An antibody Fv against a cyanobacterial low-complexity protein

A lone cysteine, set in a loop between two tyrosines, marks the site on this low-complexity protein from Cyanobacteriota. Around it lie loops rich in aspartate and asparagine, with a helix to one side.

The target sequence is: MSNANLSGANLSDTDLFGANLSGAYLSNADLRNAYLSCAYLSDANLSGVNLFDANLSDAIVVNALFGRNEGLTEDMKHDLEQRGAIFGDRPPVLTPH

The starting Fv is: VH: QVHLQQSGAELMKPGASVKISCKATGYIFTLFFLEWVKQRPGHGLEWLGEINPRNGRTHYNEKFKGKATFTTDTSSNTAYMQLSSLTSEDSAVYYCSRIFVDDGEAYWGQGTSVTVSS VL: DIVMTQATPSIPVTPGESVSISCRSNKSLPEELAIRLLYWFLQRPGQSPRLLIFRASDRASGVPDRFSGSGSGTAFTLRISRVEAADVGIYFCLQKSDRRYTFGAGTKLELK

Here is the predicted structure of the unmutated complex.
């Protein structure tokens, strides 16, 4: 499903283990309780996605765009950023490095 | 440094229950699933299941459903596994583990030996 | 469910030899995922397992290059060149699949 347009889709409770969602448009989709373990989300647009109780463990999120997501704690956001995700609703880090 | 410290060896009677602990340090406990693994001589390693410490959700190997029960205490960064209705087939070393898919790192507790007398 | 088979339960070896250990699955995940989620571990006597190989072929930190992994689809191989006495123990593969980890039964490497 790489590069698929899934904007606003209801994918709640869906088993997406290892799914290829690279470059997908998921803006404002419902991913509550979705199992995204090991999914490929590189370059995907996840802005506005409801991620309450979603499982993103081991997902590949390089250059995935997040922002305005329900269900993400600050620890989860930090972890996703360290894995290469971009949070478009946060100011960039202004310190060198 | 990631470290998984398990509780000590248990000598148990048939029909009893036992609870094994696994205390995690060196990482954010709620970000990662924790795996439980059983090792018996002649049976190799058997995955018992996993728990998501963030929300307490579990996935059990069907073979061990009803035998093992996983819980966590996020205030102490500790996972627990309870084994019920012990038989001699439950005599084994039990591990907790965090396996990192893409980071080239995997962490195992030191193991907890459970011996069920006949 | 995926079943991981290591057909050889024990391999006797003399230090300096090279050996191969096989691991085969009964079902294939999509190939990219099967490779990405395939691991090799060594368990020495009295110790917890130690990660050797992840993503089927990548060595974990501190693992010497005489250990190498290969394979795809349903068939994977761990190669150990120039075996040392410290390499004795049980080698097992692990495949992650949907909400499950599945271990091979292990292959014991032991001195002749």
């Amino acid at each position: 499903m790489s590069n698929a347009n899934l904007s606003g889709a209801n994918l709640s409770d869906t088993d997406l283990f290892g799914a290829n969602l690279s470059g997908a448009y998921l803006s404002n989709a419902d991913l509550r309780n979705a199992y995204l373990s090991c999914a490929y989300l590189s370059d995907a647009n996840l802005s506005g996605v409801n991620l309450f109780d979603a499982n993103l463990s081991d997902a590949i999120v390089v250059n995935a765009l997040f922002g305005r997501n329900e269900g993400l704690t600050e620890d989860m956001k930090h972890d996703l950023e360290q894995r290469g995700a971009i949070f478009g609703d946060r100011p960039p880090v202004l310190t060198p490095h | 440094q990631v470290h998984l410290q398990q509780s000590g060896a248990e000598l148990m009677k048939p029909g009893a229950s036992v609870k094994i602990s696994c205390k995690a340090t060196g990482y954010i406990f709620t970000l990662f699933f924790l795996e439980w693994v059983k090792q018996r001589p002649g049976h190799g390693l058997e995955w018992l299941g996993e728990i998501n410490p963030r929300n307490g959700r579990t996935h059990y190997n069907e073979k061990f459903k009803g035998k093992a029960t996983f819980t966590t205490d996020t205030s102490s960064n500790t996972a627990y596994m309870q084994l019920s209705s012990l038989t001699s087939e439950d005599s084994a070393v039990y591990y907790c583990s965090r396996i990192f898919v893409d980071d080239g790192e995997a962490y195992w507790g030191q193991g907890t030996s459970v011996t069920v007398s006949s | 469910d995926i079943v991981m088979t290591q057909a050889t339960p024990s391999i006797p070896v003399t230090p300096g030899e090279s050996v191969s250990i096989s691991c085969r699955s009964n079902k294939s995940l999509p190939e990219e995922l099967a490779i990405r989620l395939l691991y090799w571990f060594l368990q020495r006597p009295g110790q917890s397992p130690r990660l050797l190989i992840f993503r089927a072929s990548d060595r974990a930190s501190g693992v010497p290059d005489r250990f190498s992994g290969s394979g795809s689809g349903t068939a994977f191989t761990l190669r150990i060149s120039r075996v040392e006495a410290a390499d004795v123990g049980i080698y097992f593969c692990l495949q992650k699949s949907d909400r499950r980890y599945t271990f091979g039964a292990g292959t014991k490497l032991e001195l002749k």

All structures and binding changes here are a model's predictions, not observations. H: and L: mark the binder's heavy and light chains, each numbered sequentially, and unprefixed residues belong to the target. At the outset the light chain covers Cys38 and its aromatic neighbours, while the heavy chain reaches Asp53, Asn55 and the helix. Each trial is compared with the baseline, the best design so far.

The first trial, H:Arg57Leu in CDR-H2, is predicted to weaken binding. The arginine hydrogen-bonds to Asn33 and forms a salt bridge with Asp53. Leucine can do neither, and the model cannot place the variant reliably.

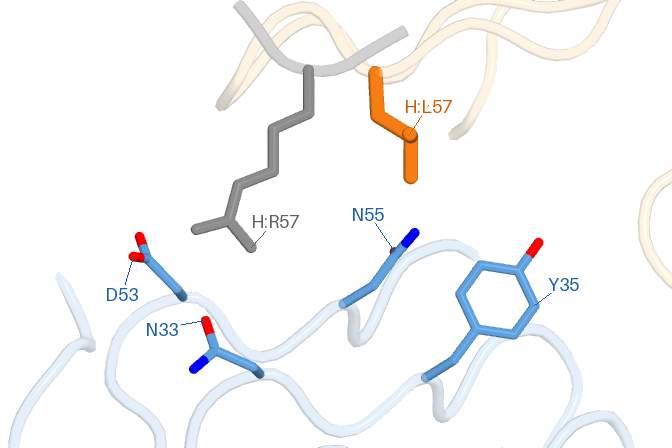
H:Arg57Leu near Asn33 and Asp53, with the old side chain gray, the new one orange and target residues blue. Only one of the repeated predictions is pictured each time, with dashes for its possible hydrogen bonds; the text counts only contacts that most of the models share.

H:Phe33Ala in CDR-H1 is expected to enhance affinity and becomes the baseline. The phenyl ring rests against Asn55, whereas alanine makes no lasting contact. The contacts do not explain the gain, though a bulky ring may fit poorly against this polar loop.

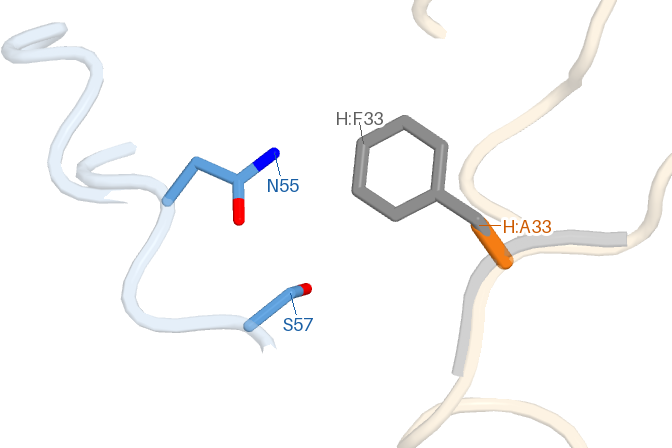
H:Phe33Ala beside Asn55 and Ser57.

Combining H:Asn55Tyr with H:Arg57His is predicted to weaken binding greatly. The asparagine only grazes Asp53, but the arginine pairs with it, and histidine is shorter and mostly uncharged. No dependable pose emerges, and either substitution could be responsible.

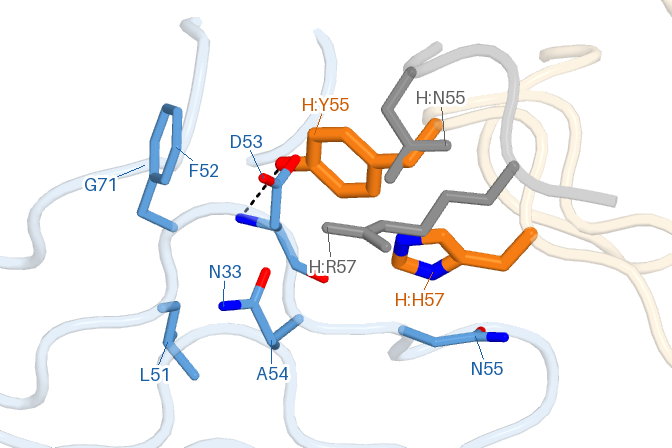
H:Asn55Tyr and H:Arg57His near Asn33, Asp53 and Asn55.

H:Arg54Pro is expected to reduce affinity sharply. This CDR-H2 arginine pairs with Asp53, hydrogen-bonds to the Ala54 backbone and lies against Met76. Proline has no hydrogen-bond donor and may distort the loop, and the variant's placement becomes uncertain.

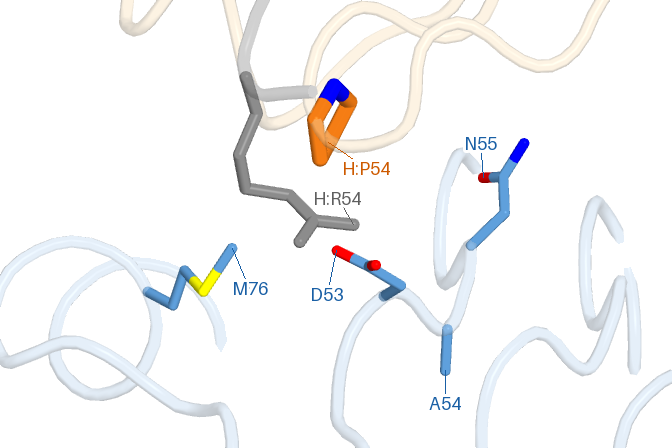
H:Arg54Pro near Asp53, Ala54 and Met76.

The variant carrying L:Arg36Lys and L:Asp98Glu is expected to be a much weaker binder. In CDR-L1, the arginine hydrogen-bonds to Tyr40 and the backbones of Cys38 and Asp58, and presses against Cys38, Tyr40 and Ile60. Lysine keeps the charge but lacks the branched guanidinium, while glutamate retains a negative charge where L:Asp98 sits near Asp15. Either may account for the unresolved pose.

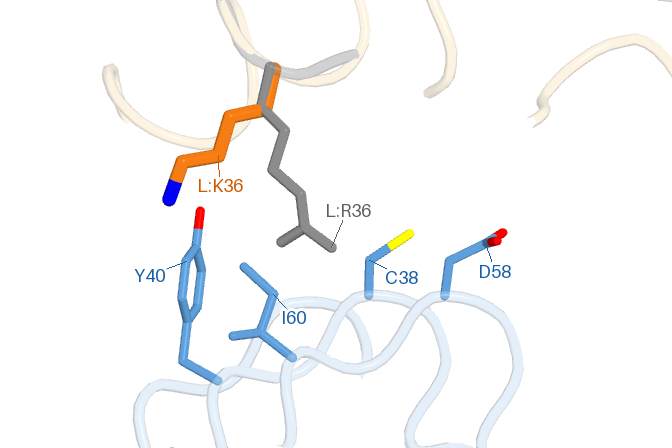
L:Arg36Lys, overlaid on the earlier pose, with Cys38, Tyr40, Asp58 and Ile60.

L:Arg36Pro with L:Ser97Ala is predicted to weaken binding severely. The serine merely brushes Phe17, so losing the arginine's network is the likelier cause, although the two are not separated. The model finds no convincing arrangement.

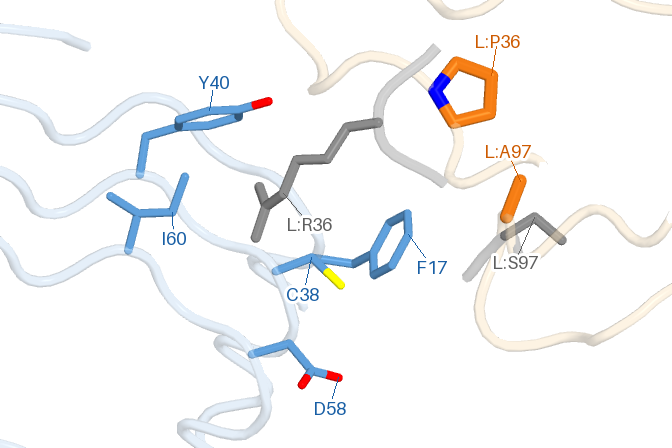
L:Arg36Pro and L:Ser97Ala, overlaid on the earlier pose, with Phe17, Cys38 and Tyr40.

Together, H:Phe32Tyr and H:Asn52Leu are predicted to strengthen binding, and both are carried forward. Phenylalanine hardly reaches Asp79, but tyrosine lies against Asp79 and Arg83 and hydrogen-bonds to both, as suits a hydroxyl that can donate and accept. Leucine turns a glancing contact with Asn55 into close packing. Elsewhere, H:Ile28 reaches Asp79, the H:Ala33 backbone bonds to Ser57 and H:Glu50 bonds to Tyr35, while H:Arg54 loses its salt bridge to Asp53.

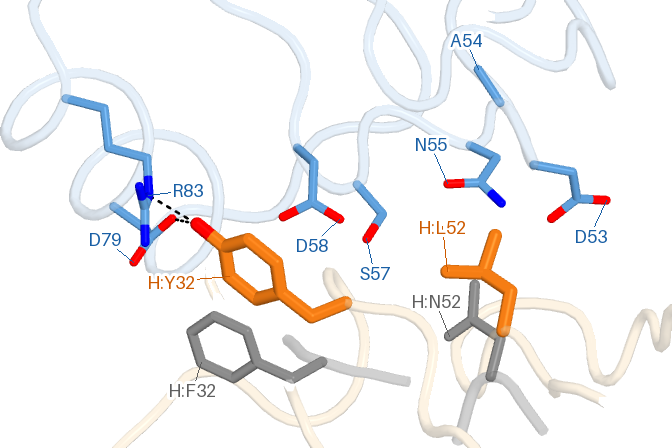
H:Phe32Tyr and H:Asn52Leu with Asn55, Asp79 and Arg83.

H:Tyr32Lys is expected to reduce affinity. Lysine forms a salt bridge with Asp79 but brings positive charge close to Arg83, and H:Ile28 loses contact with Asp75. A neutral polar ring appears to suit this pair of opposite charges better.

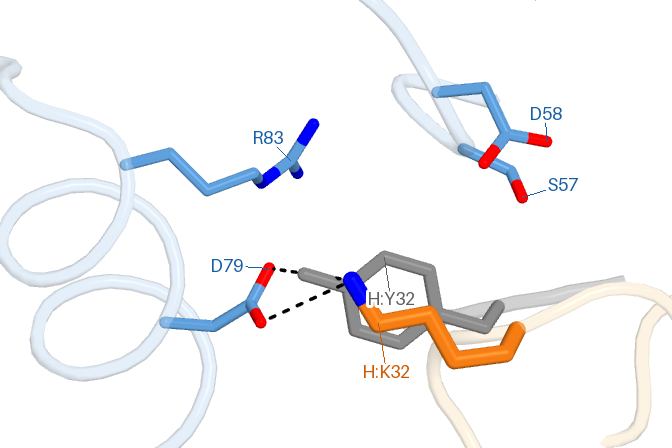
H:Tyr32Lys beside Asp79 and Arg83.

With H:Arg57Gln and H:Asp103Tyr, the Fv is expected to be a far weaker binder. In this baseline the arginine pairs with Asp13 and hydrogen-bonds to Asn33, and the CDR-H3 aspartate pairs with Arg83. Glutamine only skims Asn55 and tyrosine only skims Arg83, so two salt bridges vanish together.

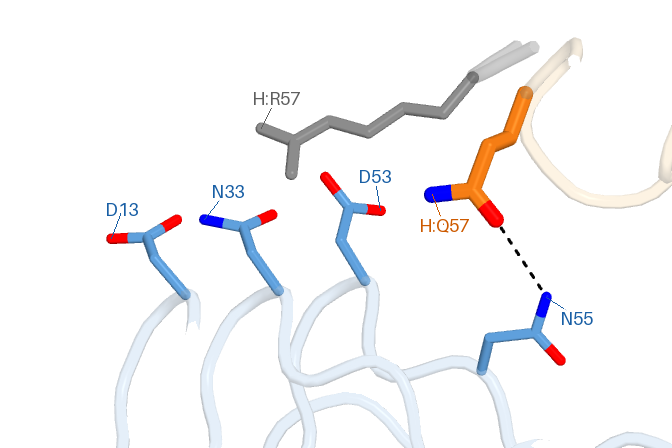
H:Arg57Gln near Asp13, Asn33 and Asn55.

A large drop in affinity is predicted for L:Arg36Ile with L:Arg99Trp. The first removes the hydrogen bonds around Cys38, and the second removes an arginine that pairs with Asp15 and lies against Tyr35. Hydrophobic replacements cannot reproduce this polar pattern, and no reliable complex is modelled.

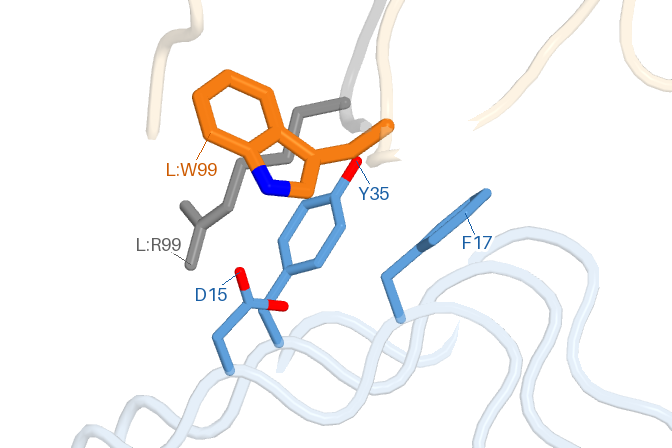
L:Arg99Trp, overlaid on the earlier pose, with Asp15, Phe17 and Tyr35.

H:Phe100Asn in CDR-H3 is predicted to weaken binding markedly. The ring has only marginal contact with Asp58 and Arg83, and asparagine keeps no steady contact. Yet H:Tyr32 loses Arg83 and H:Ile28 loses Asp79, suggesting that the phenylalanine braces CDR-H1 against the helix.

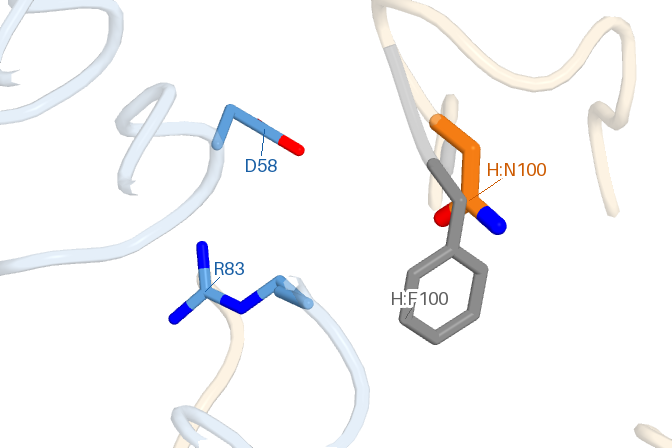
H:Phe100Asn near Asp58 and Arg83.

H:Thr30Leu with H:Tyr32Leu is expected to reduce affinity substantially. The threonine's faint contact with Met76 disappears. H:Leu32 rests on Ser57 instead of bonding to Asp79 and Arg83, and H:Arg98 loses its hydrogen bond to Ser57. The missing tyrosine is a plausible cause, though it is not changed alone here.

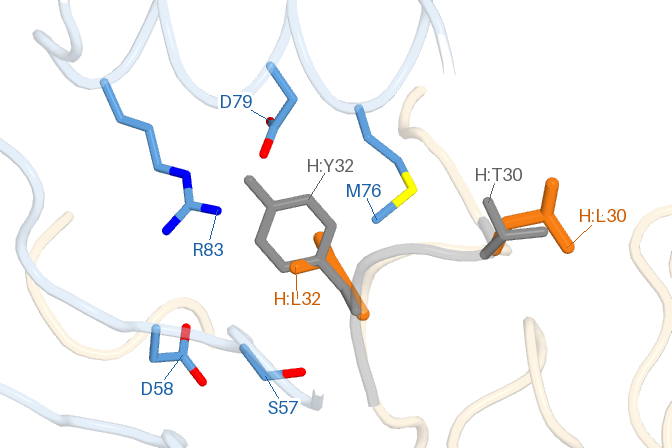
H:Thr30Leu and H:Tyr32Leu with Ser57, Met76, Asp79 and Arg83.

Pairing H:Ile28Leu with L:Asp98Ser is expected to enhance affinity, and this variant becomes the baseline. Leucine keeps isoleucine's contacts with Asp75 and Asp79 and adds Met76. In CDR-L3, the aspartate scarcely meets Phe17, whereas serine sits against it and hydrogen-bonds to Asp15, without a like charge to repel that carboxylate. The L:Arg99 backbone also bonds to Tyr35. Either substitution, or both, may supply the gain.

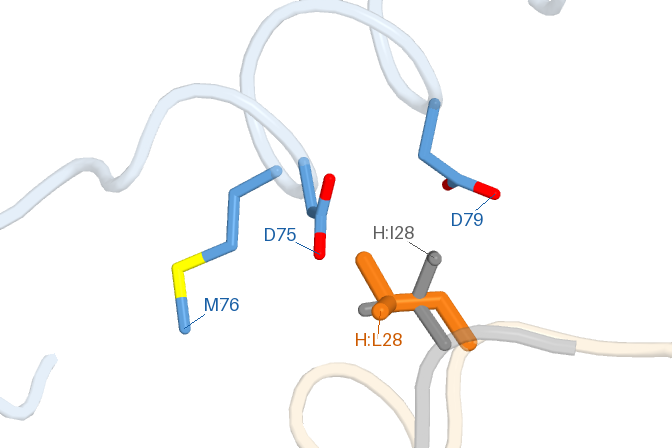
H:Ile28Leu against Asp75, Met76 and Asp79.

H:Asp103Leu with L:Lys96Arg is predicted to leave binding about the same, so the baseline stands. Leucine gives up the salt bridge to Arg83. The lysine lies against Phe17 and Cys38; arginine keeps Cys38, bonds to Ser37 and pairs with Asp58. Gain and loss may cancel, or both may be small.

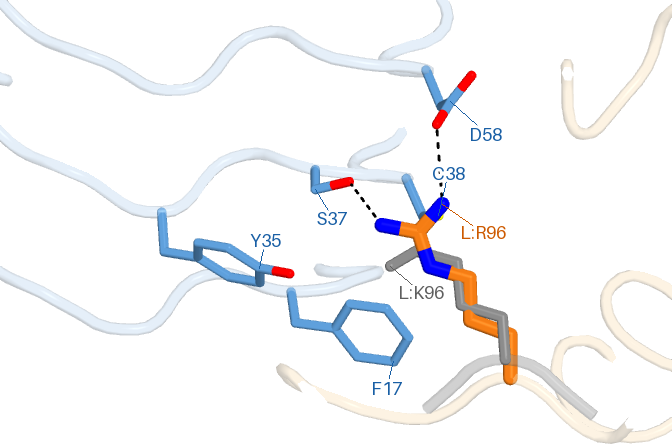
L:Lys96Arg with Phe17, Ser37, Cys38 and Asp58.

The reversion H:Leu52Asn is expected to give a much weaker binder. Leucine fits against Asn55, while asparagine makes only fleeting contact there and with Asp53. The H:Ala33 bond to Ser57 and the H:Leu28 contact with Asp79 also go. This single substitution isolates the leucine's value, which may lie in seating the neighbouring loop too.

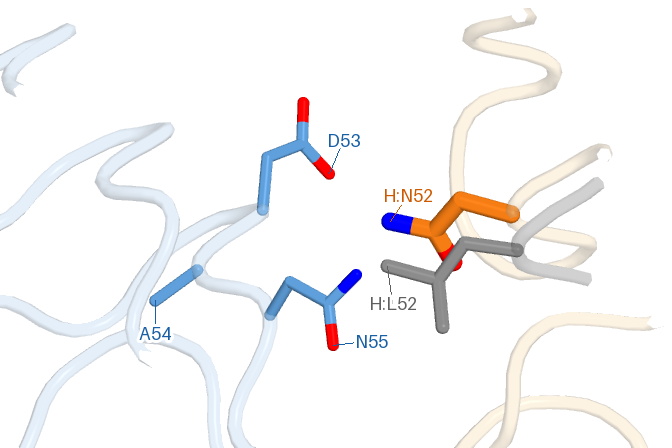
H:Leu52Asn beside Asp53 and Asn55.

H:Arg54Pro with L:Leu33Val is predicted to weaken binding greatly. The arginine now hydrogen-bonds to the backbones of Leu51, Ala54 and Gly71, and the leucine covers Gly18 and Tyr40. The pose is left undetermined. Proline alone had a similar predicted effect earlier, so valine's role is unclear.

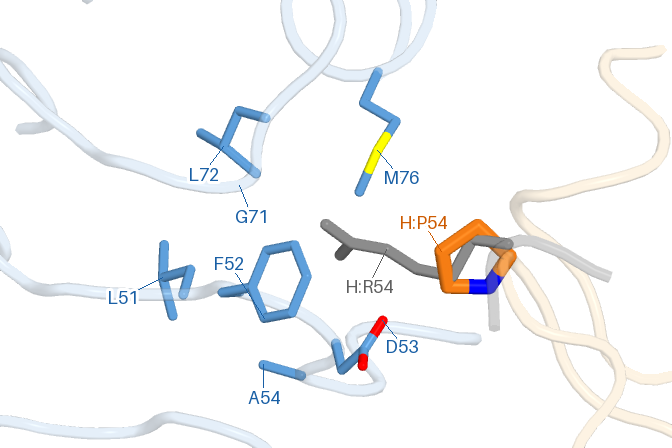
H:Arg54Pro near Leu51, Ala54, Gly71 and Met76.

Affinity is expected to stay essentially unchanged with L:Glu32Asp and L:Lys96Arg, and neither is kept. The shorter aspartate retains the hydrogen bond to Tyr40 but loses the packing. Arginine trades Cys38 for bonds to Tyr35 and Ser37 and a salt bridge to Asp58, while the L:Arg99 backbone releases Tyr35. The new contacts seem to bring no net benefit.

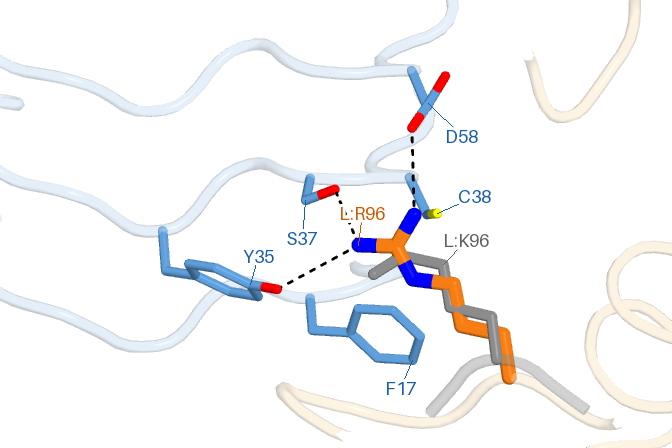
L:Lys96Arg with Tyr35, Ser37, Cys38 and Asp58.

H:Leu28Tyr with H:Arg54Trp is expected to reduce affinity steeply. Tyrosine keeps only Asp75 of the leucine's helix contacts, and tryptophan lies against Asn55 without the arginine's backbone bonds. H:Leu31 and L:Leu33 pick up contacts, but H:Tyr32 packing on Asp79, H:Leu52 packing on Asn55 and the H:Ala33 bond to Ser57 are lost. The larger rings may unseat the heavy chain.

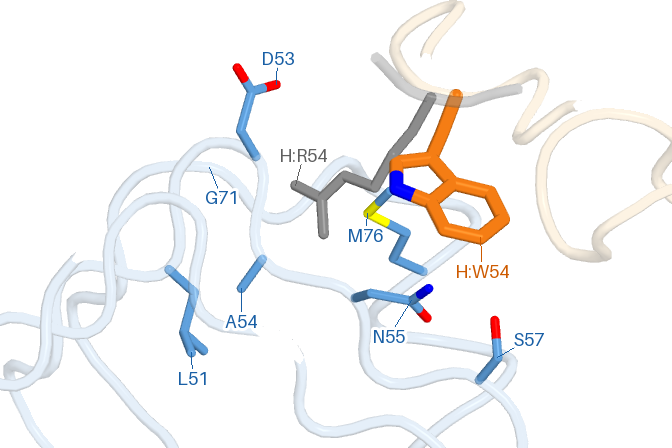
H:Leu28Tyr is omitted from this view of H:Arg54Trp with Leu51, Ala54, Asn55 and Gly71.

The best design carries H:Ile28Leu, H:Phe32Tyr, H:Phe33Ala, H:Asn52Leu and L:Asp98Ser. It is predicted to bind far more strongly than the starting Fv, with a confidently modelled interface.

Its sequence is: VH: QVHLQQSGAELMKPGASVKISCKATGYLFTLYALEWVKQRPGHGLEWLGEILPRNGRTHYNEKFKGKATFTTDTSSNTAYMQLSSLTSEDSAVYYCSRIFVDDGEAYWGQGTSVTVSS VL: DIVMTQATPSIPVTPGESVSISCRSNKSLPEELAIRLLYWFLQRPGQSPRLLIFRASDRASGVPDRFSGSGSGTAFTLRISRVEAADVGIYFCLQKSSRRYTFGAGTKLELK

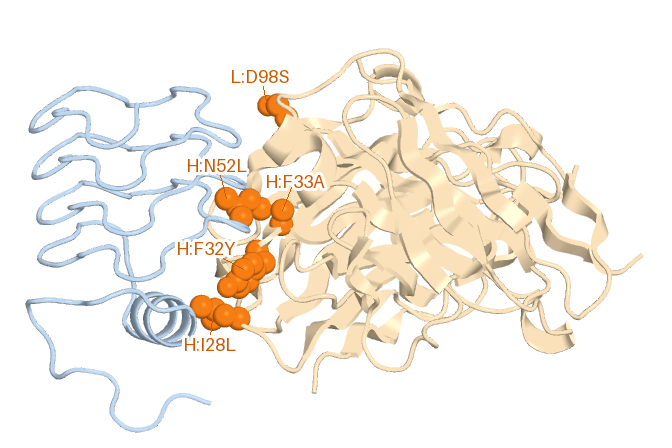
The final complex, with the target pale blue, the binder pale orange and side chains that differ from the start as orange spheres.

For this target, the predictions favor arginines that reach the exposed backbone of its loops: H:Arg54 at Leu51, Ala54 and Gly71, and L:Arg36 at Cys38 and Asp58, although the latter is never substituted alone. They also favor keeping H:Arg57, despite its absence from the final contacts. Along the helix they favor aliphatic packing from H:Leu28 and a neutral, hydrogen-bonding ring at H:32, apparently supported by H:Phe100. Near Asn55 they favor leucine at H:52 and a small residue at H:33. Near Asp15, serine at L:98 beside L:Arg99 is part of the preferred combination.

The predictions argue against replacing the backbone-binding arginines, putting lysine beside Arg83 or swapping the packing side chains at H:52 and H:100 for asparagine. An added salt bridge is not enough by itself to improve predicted binding.